# Editing a nanobody against a Burkholderia DNA-binding protein

The target is a DNA-binding protein from the Burkholderia cepacia complex, possibly a single domain of it.

Target sequence: MKTHLIPTLHSEPIMTTTDVCQTLGFTVSANLLRSLGTKPIAVTRNATYWRAADFPAICHSIARRLEKLAETTTTAAAPA

Starting nanobody: EVQLVESGGGLVQTGGSLRLSCTASGSISSFDFIGWYRQVPGTQYELVAGILRNGIKTYEDSVKGRFTISRDNAKNTLYLQMNSLKPEDTGMYYCAGGIFSLRRISWGQGTQVTVSS

All structures here are modelled, and every effect on binding comes from computation rather than experiment. Numbering is sequential along each chain, not by an antibody scheme.

The nanobody's CDR3 runs alongside a target strand, with Arg103, Ile105 and the following framework Trp107 making backbone hydrogen bonds to target Ile14, Glu12 and His10, respectively. Nearby, nanobody Tyr37, Phe33 and Phe100 meet target Ile41, Ala42 and Thr44, and nanobody Tyr45 rests against target Arg51. Each variant applies its edits to the parent, the best nanobody so far.

Variant 1. Phe33 packs against target Ala42, Arg103 forms a salt bridge with target Asp19, and Leu52 and Ser106 only graze the target. Does F33A+L52P+R103Y+S106Y enhance binding?

Prediction: No, it reduces binding. No reliable pose emerges. Tyrosine cannot replace the salt bridge, and proline may distort CDR2, but neither is tested alone.

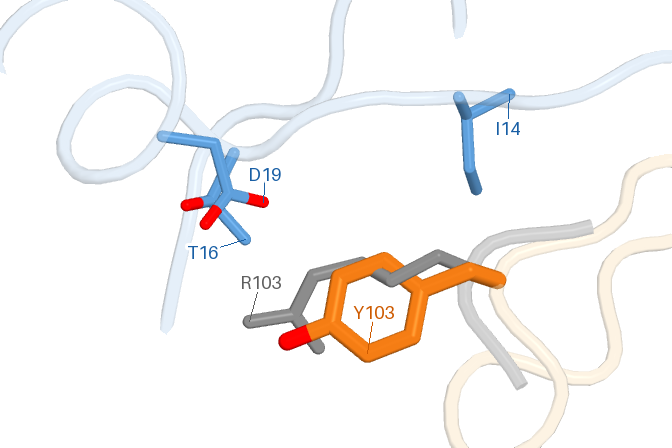
R103Y near target Ile14, Thr16 and Asp19, with the old side chain gray, the new one orange and target residues blue. Each close-up shows one of several predicted models, with close polar atoms joined by dashes; some don't hold up in repeat predictions, and the text doesn't count them.

Variant 2. Phe33 lies against target Ala42, while Leu102 has no lasting target contact. After F33N+L102G, does binding go down?

Prediction: Yes, sharply. The model cannot place this variant with confidence. Both edits remove hydrophobic bulk, and glycine may make CDR3 floppier.

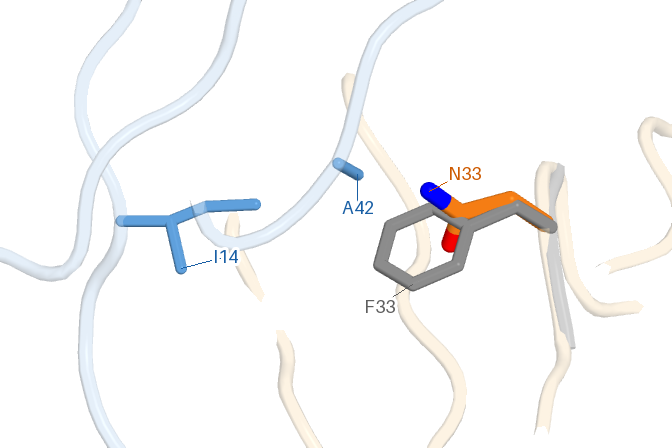
F33N, laid onto the parent's pose, near target Ile14 and Ala42.

Variant 3. Arg103 pairs with target Asp19, and Arg104 hydrogen-bonds to target Ser11 while lying along Glu12 and Pro13. How would R103H+R104H fare against the parent?

Prediction: Likely far worse. The pose becomes uncertain. Histidine is shorter and mostly uncharged, so it probably replaces arginine poorly beside these acidic residues.

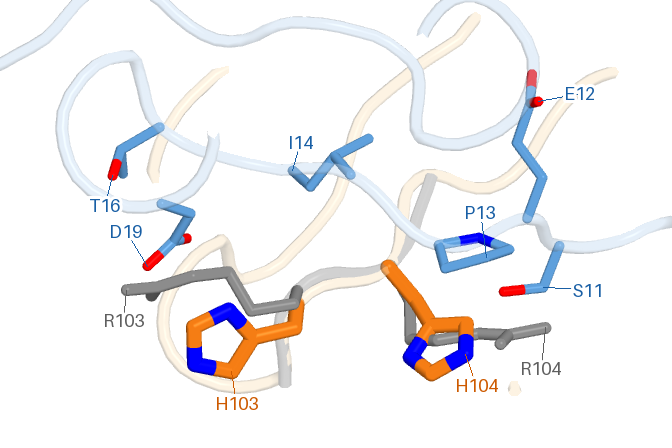
R103H+R104H near target Ser11, Glu12, Pro13, Ile14 and Asp19.

Variant 4. Arg104 lies along target Ser11 to Pro13, and Ile105 packs against target Glu12, Ile14 and Ile41. Does R104D+I105V cost any binding?

Prediction: Yes, binding is lost. Val105 keeps the same partners. Asp104 hydrogen-bonds to target Ser11 and the Glu12 backbone but gives up arginine's packing. Negative charge near target Glu12 may hurt, as may valine's smaller size.

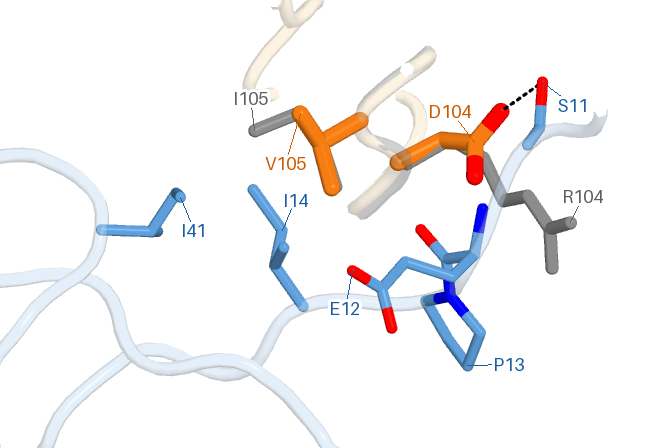
R104D+I105V near target Ser11, Glu12, Pro13, Ile14 and Ile41.

Variant 5. Ile56 makes no stable contact, Phe100 rests on target Thr44 and Tyr49, and Arg103 and Ile105 line the target strand. Does I56W+F100Y+R103L+I105Y strengthen binding?

Prediction: No, it weakens binding greatly. There is no dependable pose. Leu103 cannot form the salt bridge, and Tyr105 may crowd the strand.

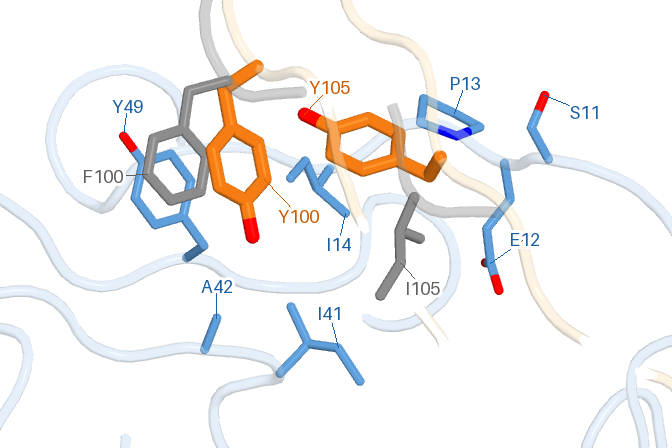
F100Y and I105Y, laid onto the parent's pose, near target Glu12, Ile14, Ile41 and Tyr49.

Variant 6. Phe33, in CDR1, covers target Ala42. With F33N alone, does binding drop?

Prediction: Yes, it drops. Asn33 only brushes target Ala42, and a polar amide probably suits this nonpolar spot poorly. The loss is smaller than in variant 2, suggesting that L102G adds harm there despite Leu102's lack of steady contacts.

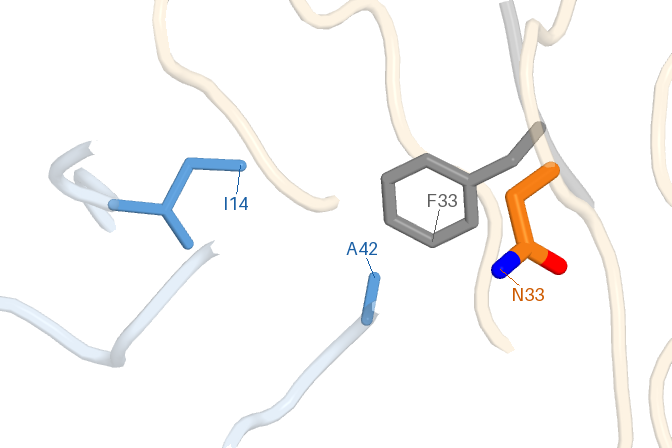
F33N near target Ile14 and Ala42.

Variant 7. Phe33 meets target Ala42 and Arg103 meets target Asp19, while Ile56 and Ser106 make little or no contact. How would F33Y+I56V+R103Y+S106Y compare with the parent?

Prediction: Likely much worse. No trustworthy pose is found. R103Y and S106Y recur from variant 1, making both suspects without separating their effects.

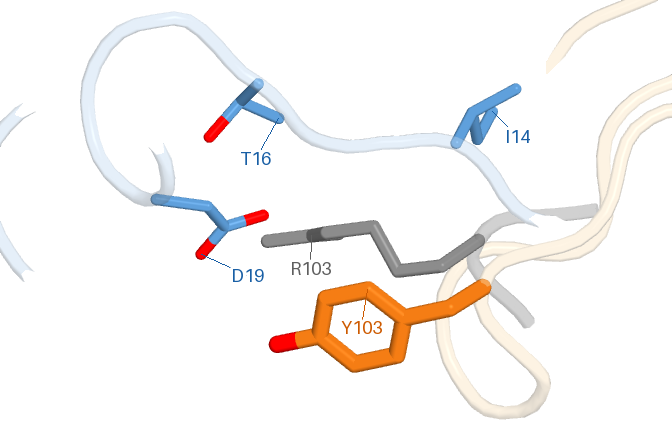
R103Y near target Ile14, Thr16 and Asp19.

Variant 8. Phe33 and Ile105 pack against the target, Leu52 grazes target Thr44, and Ser106 grazes target His10 and Ser11. Is there a price for F33W+L52R+I105V+S106K?

Prediction: Yes, a large loss of binding. The placement is unreliable, so contacts cannot explain the result. Three of the side chains grow and may overcrowd the interface.

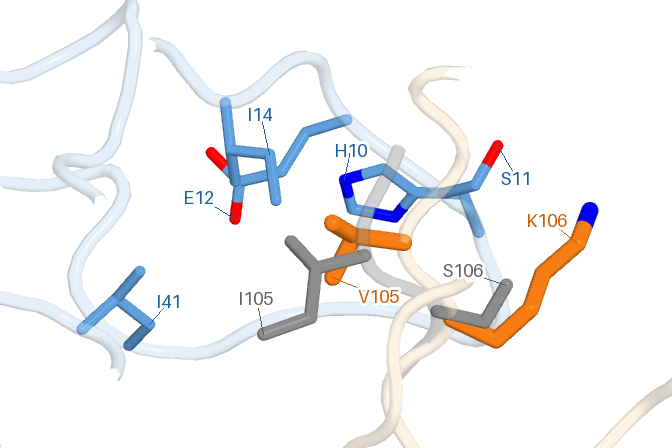
I105V and S106K, laid onto the parent's pose, near target His10, Ser11, Glu12, Ile14 and Ile41.

Variant 9. Phe100 touches target Thr44 and Tyr49, Arg103 and Ile105 both touch target Ile14, and Ile56 has no steady partner. Does I56F+F100Y+R103Y+I105F improve binding?

Prediction: No, it reduces binding severely. The model settles on no convincing pose. As in variant 5, the charge at 103 disappears and a ring arrives at 105, either of which could disturb the strand pairing.

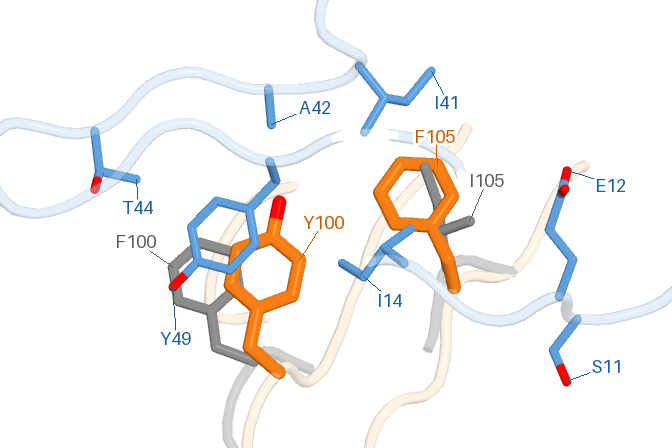
F100Y and I105F, laid onto the parent's pose, near target Glu12, Ile14, Ile41, Thr44 and Tyr49.

Variant 10. The ring of Phe33 sits on target Ala42. After F33L, does binding go down?

Prediction: No, it goes up, and this variant becomes the parent. Leu33 only skims target Ala42, and Ile105 loses its packing on target Ile41, but framework Gln44 gains hydrogen bonds to the backbone of target Gly37 and Lys39. A smaller side chain that stays hydrophobic, unlike asparagine, may let the nanobody settle more favorably.

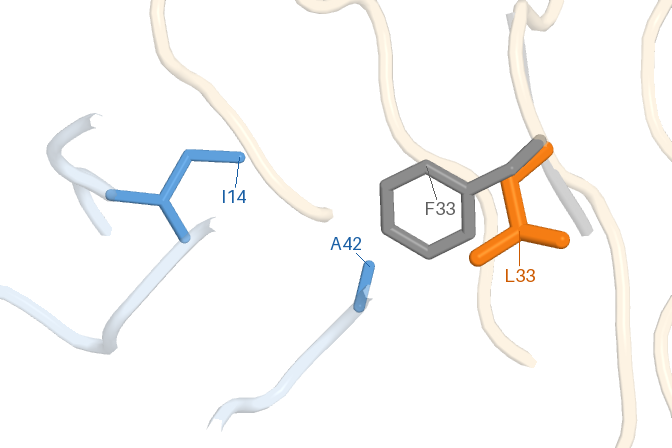
F33L near target Ile14 and Ala42.

Variant 11. Gly98 has no regular target contact, while Arg104 hydrogen-bonds to target Ser11 and packs along the strand. How would G98I+R104S fare?

Prediction: Likely better than the parent, so both edits carry forward. Ile98 lightly touches target Ile14 and Ala42, while Ser104 keeps only faint contacts. Ile105 regains target Ile41 and Ser106 bonds to target Ser11, though Gln44 lets go of target Gly37 and Phe100 of target Ile14. Isoleucine may fill a nonpolar gap, but neither edit is isolated.

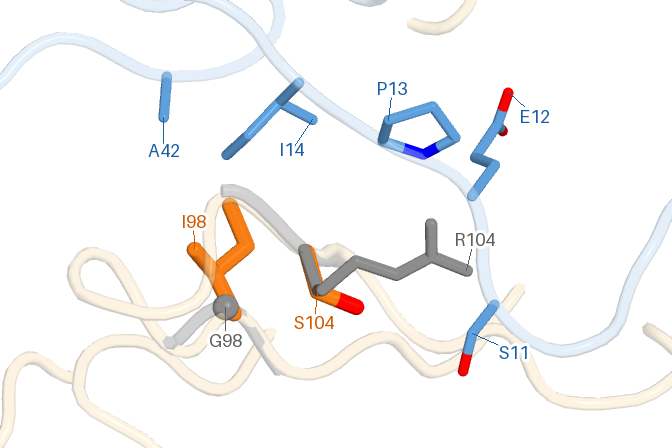
G98I+R104S near target Ser11, Glu12, Pro13, Ile14 and Ala42.

Variant 12. Ile98 and Ser104 touch the target lightly, Arg103 pairs with target Asp19, and Ile105 packs on target Ile14 and Ile41. Does I98L+R103Q+S104R+I105R cost any binding?

Prediction: Yes, a great deal. No credible pose remains. Removing the salt bridge and putting a charge between the target's isoleucines are both plausible causes.

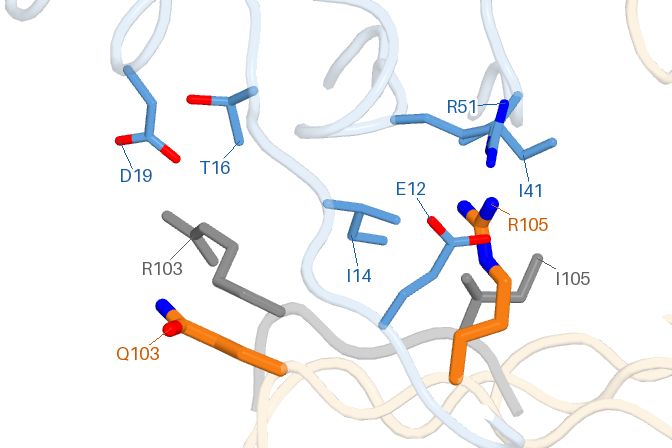
R103Q and I105R, laid onto the parent's pose, near target Glu12, Ile14, Asp19 and Ile41.

Variant 13. Phe100 spans target Ala42, Thr44 and Tyr49, Ile105 contacts target Ile14 and Ile41, and Ser104 and Ser106 respectively graze and hydrogen-bond to target Ser11. Does F100I+S104H+I105F+S106R enhance binding?

Prediction: No, it reduces binding greatly. Ile100 keeps only target Tyr49, Phe105 loses target Ile14, and Arg106 loses the hydrogen bond. Gln44 and Trp107 also give up bonds to target Lys39 and Glu12. New packing by His104, Leu52 and Ile98 apparently cannot compensate.

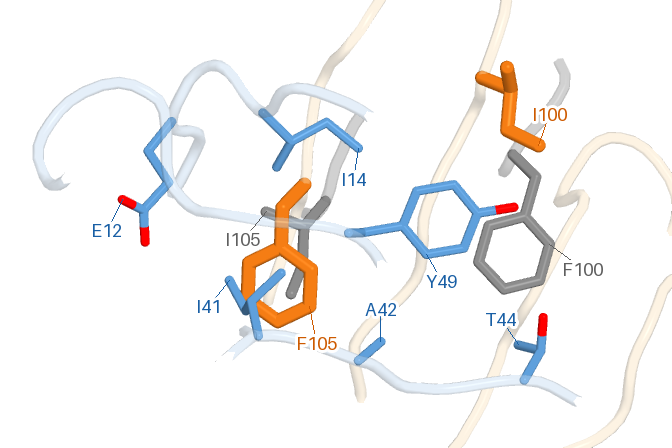
F100I and I105F near target Glu12, Ile14, Ile41, Ala42, Thr44 and Tyr49.

Variant 14. Phe31, Gly55 and Lys57 have no persistent target contacts, and Ser104 skims the target strand. After F31L+G55R+K57P+S104R, does binding fall?

Prediction: No, it rises, making this the new parent. Arg104 again hydrogen-bonds to target Ser11, whose bond to Ser106 disappears, and packs on target Ser11 and Glu12. Ile98 now packs on target Ile14, and Gln44 recovers target Gly37. Arg55 grazes target Arg45, while Leu31 and Pro57 still make no steady contact. The restored arginine plausibly helps, though the credit cannot be divided.

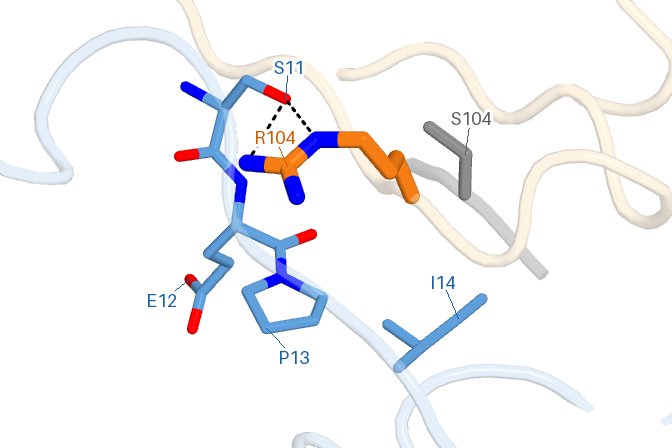
S104R near target Ser11, Glu12, Pro13 and Ile14.

Variant 15. Ile105 bonds to the backbone of target Glu12 and packs against target Ile14 and Ile41. How would I105H compare with the parent?

Prediction: Likely far worse. This single edit leaves no reliable pose. A flat, polar ring probably fits poorly where a branched hydrocarbon meets the target's isoleucines.

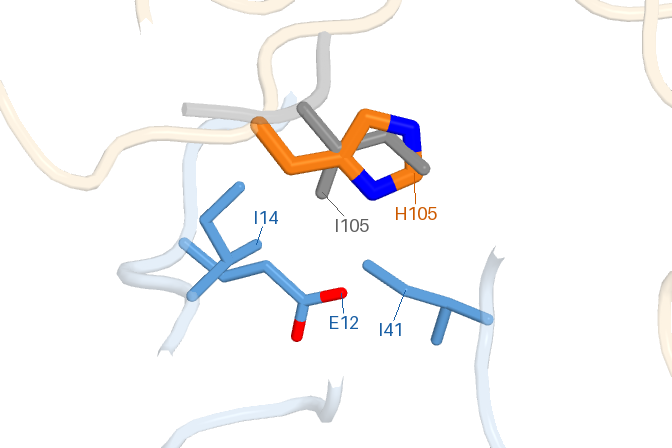
I105H near target Glu12, Ile14 and Ile41.

Variant 16. Leu33 brushes target Ala42, and Phe100 covers target Ala42, Thr44 and Tyr49. Does L33Y+F100L cost any binding?

Prediction: Yes, binding is lost. Tyr33 packs on target Ala42 and Leu52 gains target Thr44, but Leu100 retains only target Tyr49, as isoleucine did. The lost coverage may matter, as may the return of a ring at 33.

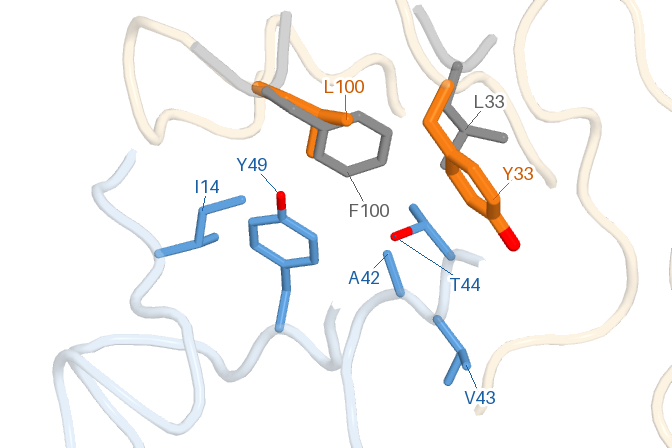
L33Y+F100L near target Ile14, Ala42, Val43, Thr44 and Tyr49.

The best design overall is variant 14, carrying F31L+F33L+G55R+K57P+G98I. It has a confidently modelled interface and is predicted to bind far better than the start.

Final nanobody: EVQLVESGGGLVQTGGSLRLSCTASGSISSLDLIGWYRQVPGTQYELVAGILRNRIPTYEDSVKGRFTISRDNAKNTLYLQMNSLKPEDTGMYYCAGIIFSLRRISWGQGTQVTVSS

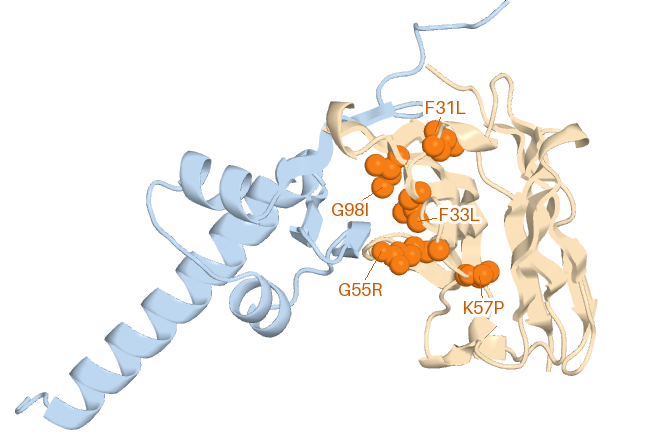
The final complex, with the target pale blue, the nanobody pale orange and side chains that differ from the start as orange spheres.

The predictions favor a binder that pairs with the backbone of target His10, Glu12 and Ile14 through positions 107, 105 and 103. They favor isoleucine at 105 against target Ile14 and Ile41, arginine at 103 opposite target Asp19, and phenylalanine at 100 across target Ala42, Thr44 and Tyr49. Arginine at 104 suits target Ser11 and Glu12, although serine appears in one improved variant. Leucine is preferred at 33, and isoleucine at 98 adds packing on target Ile14. Framework Tyr37, Gln44, Tyr45 and Trp107 complete the interface but are never varied.

The clearest things to avoid are histidine at 105 and asparagine at 33. Replacing Arg103 or Phe100, placing other rings or a charge at 105, and enlarging Ser106 also accompany predicted losses, though only in combination with other edits.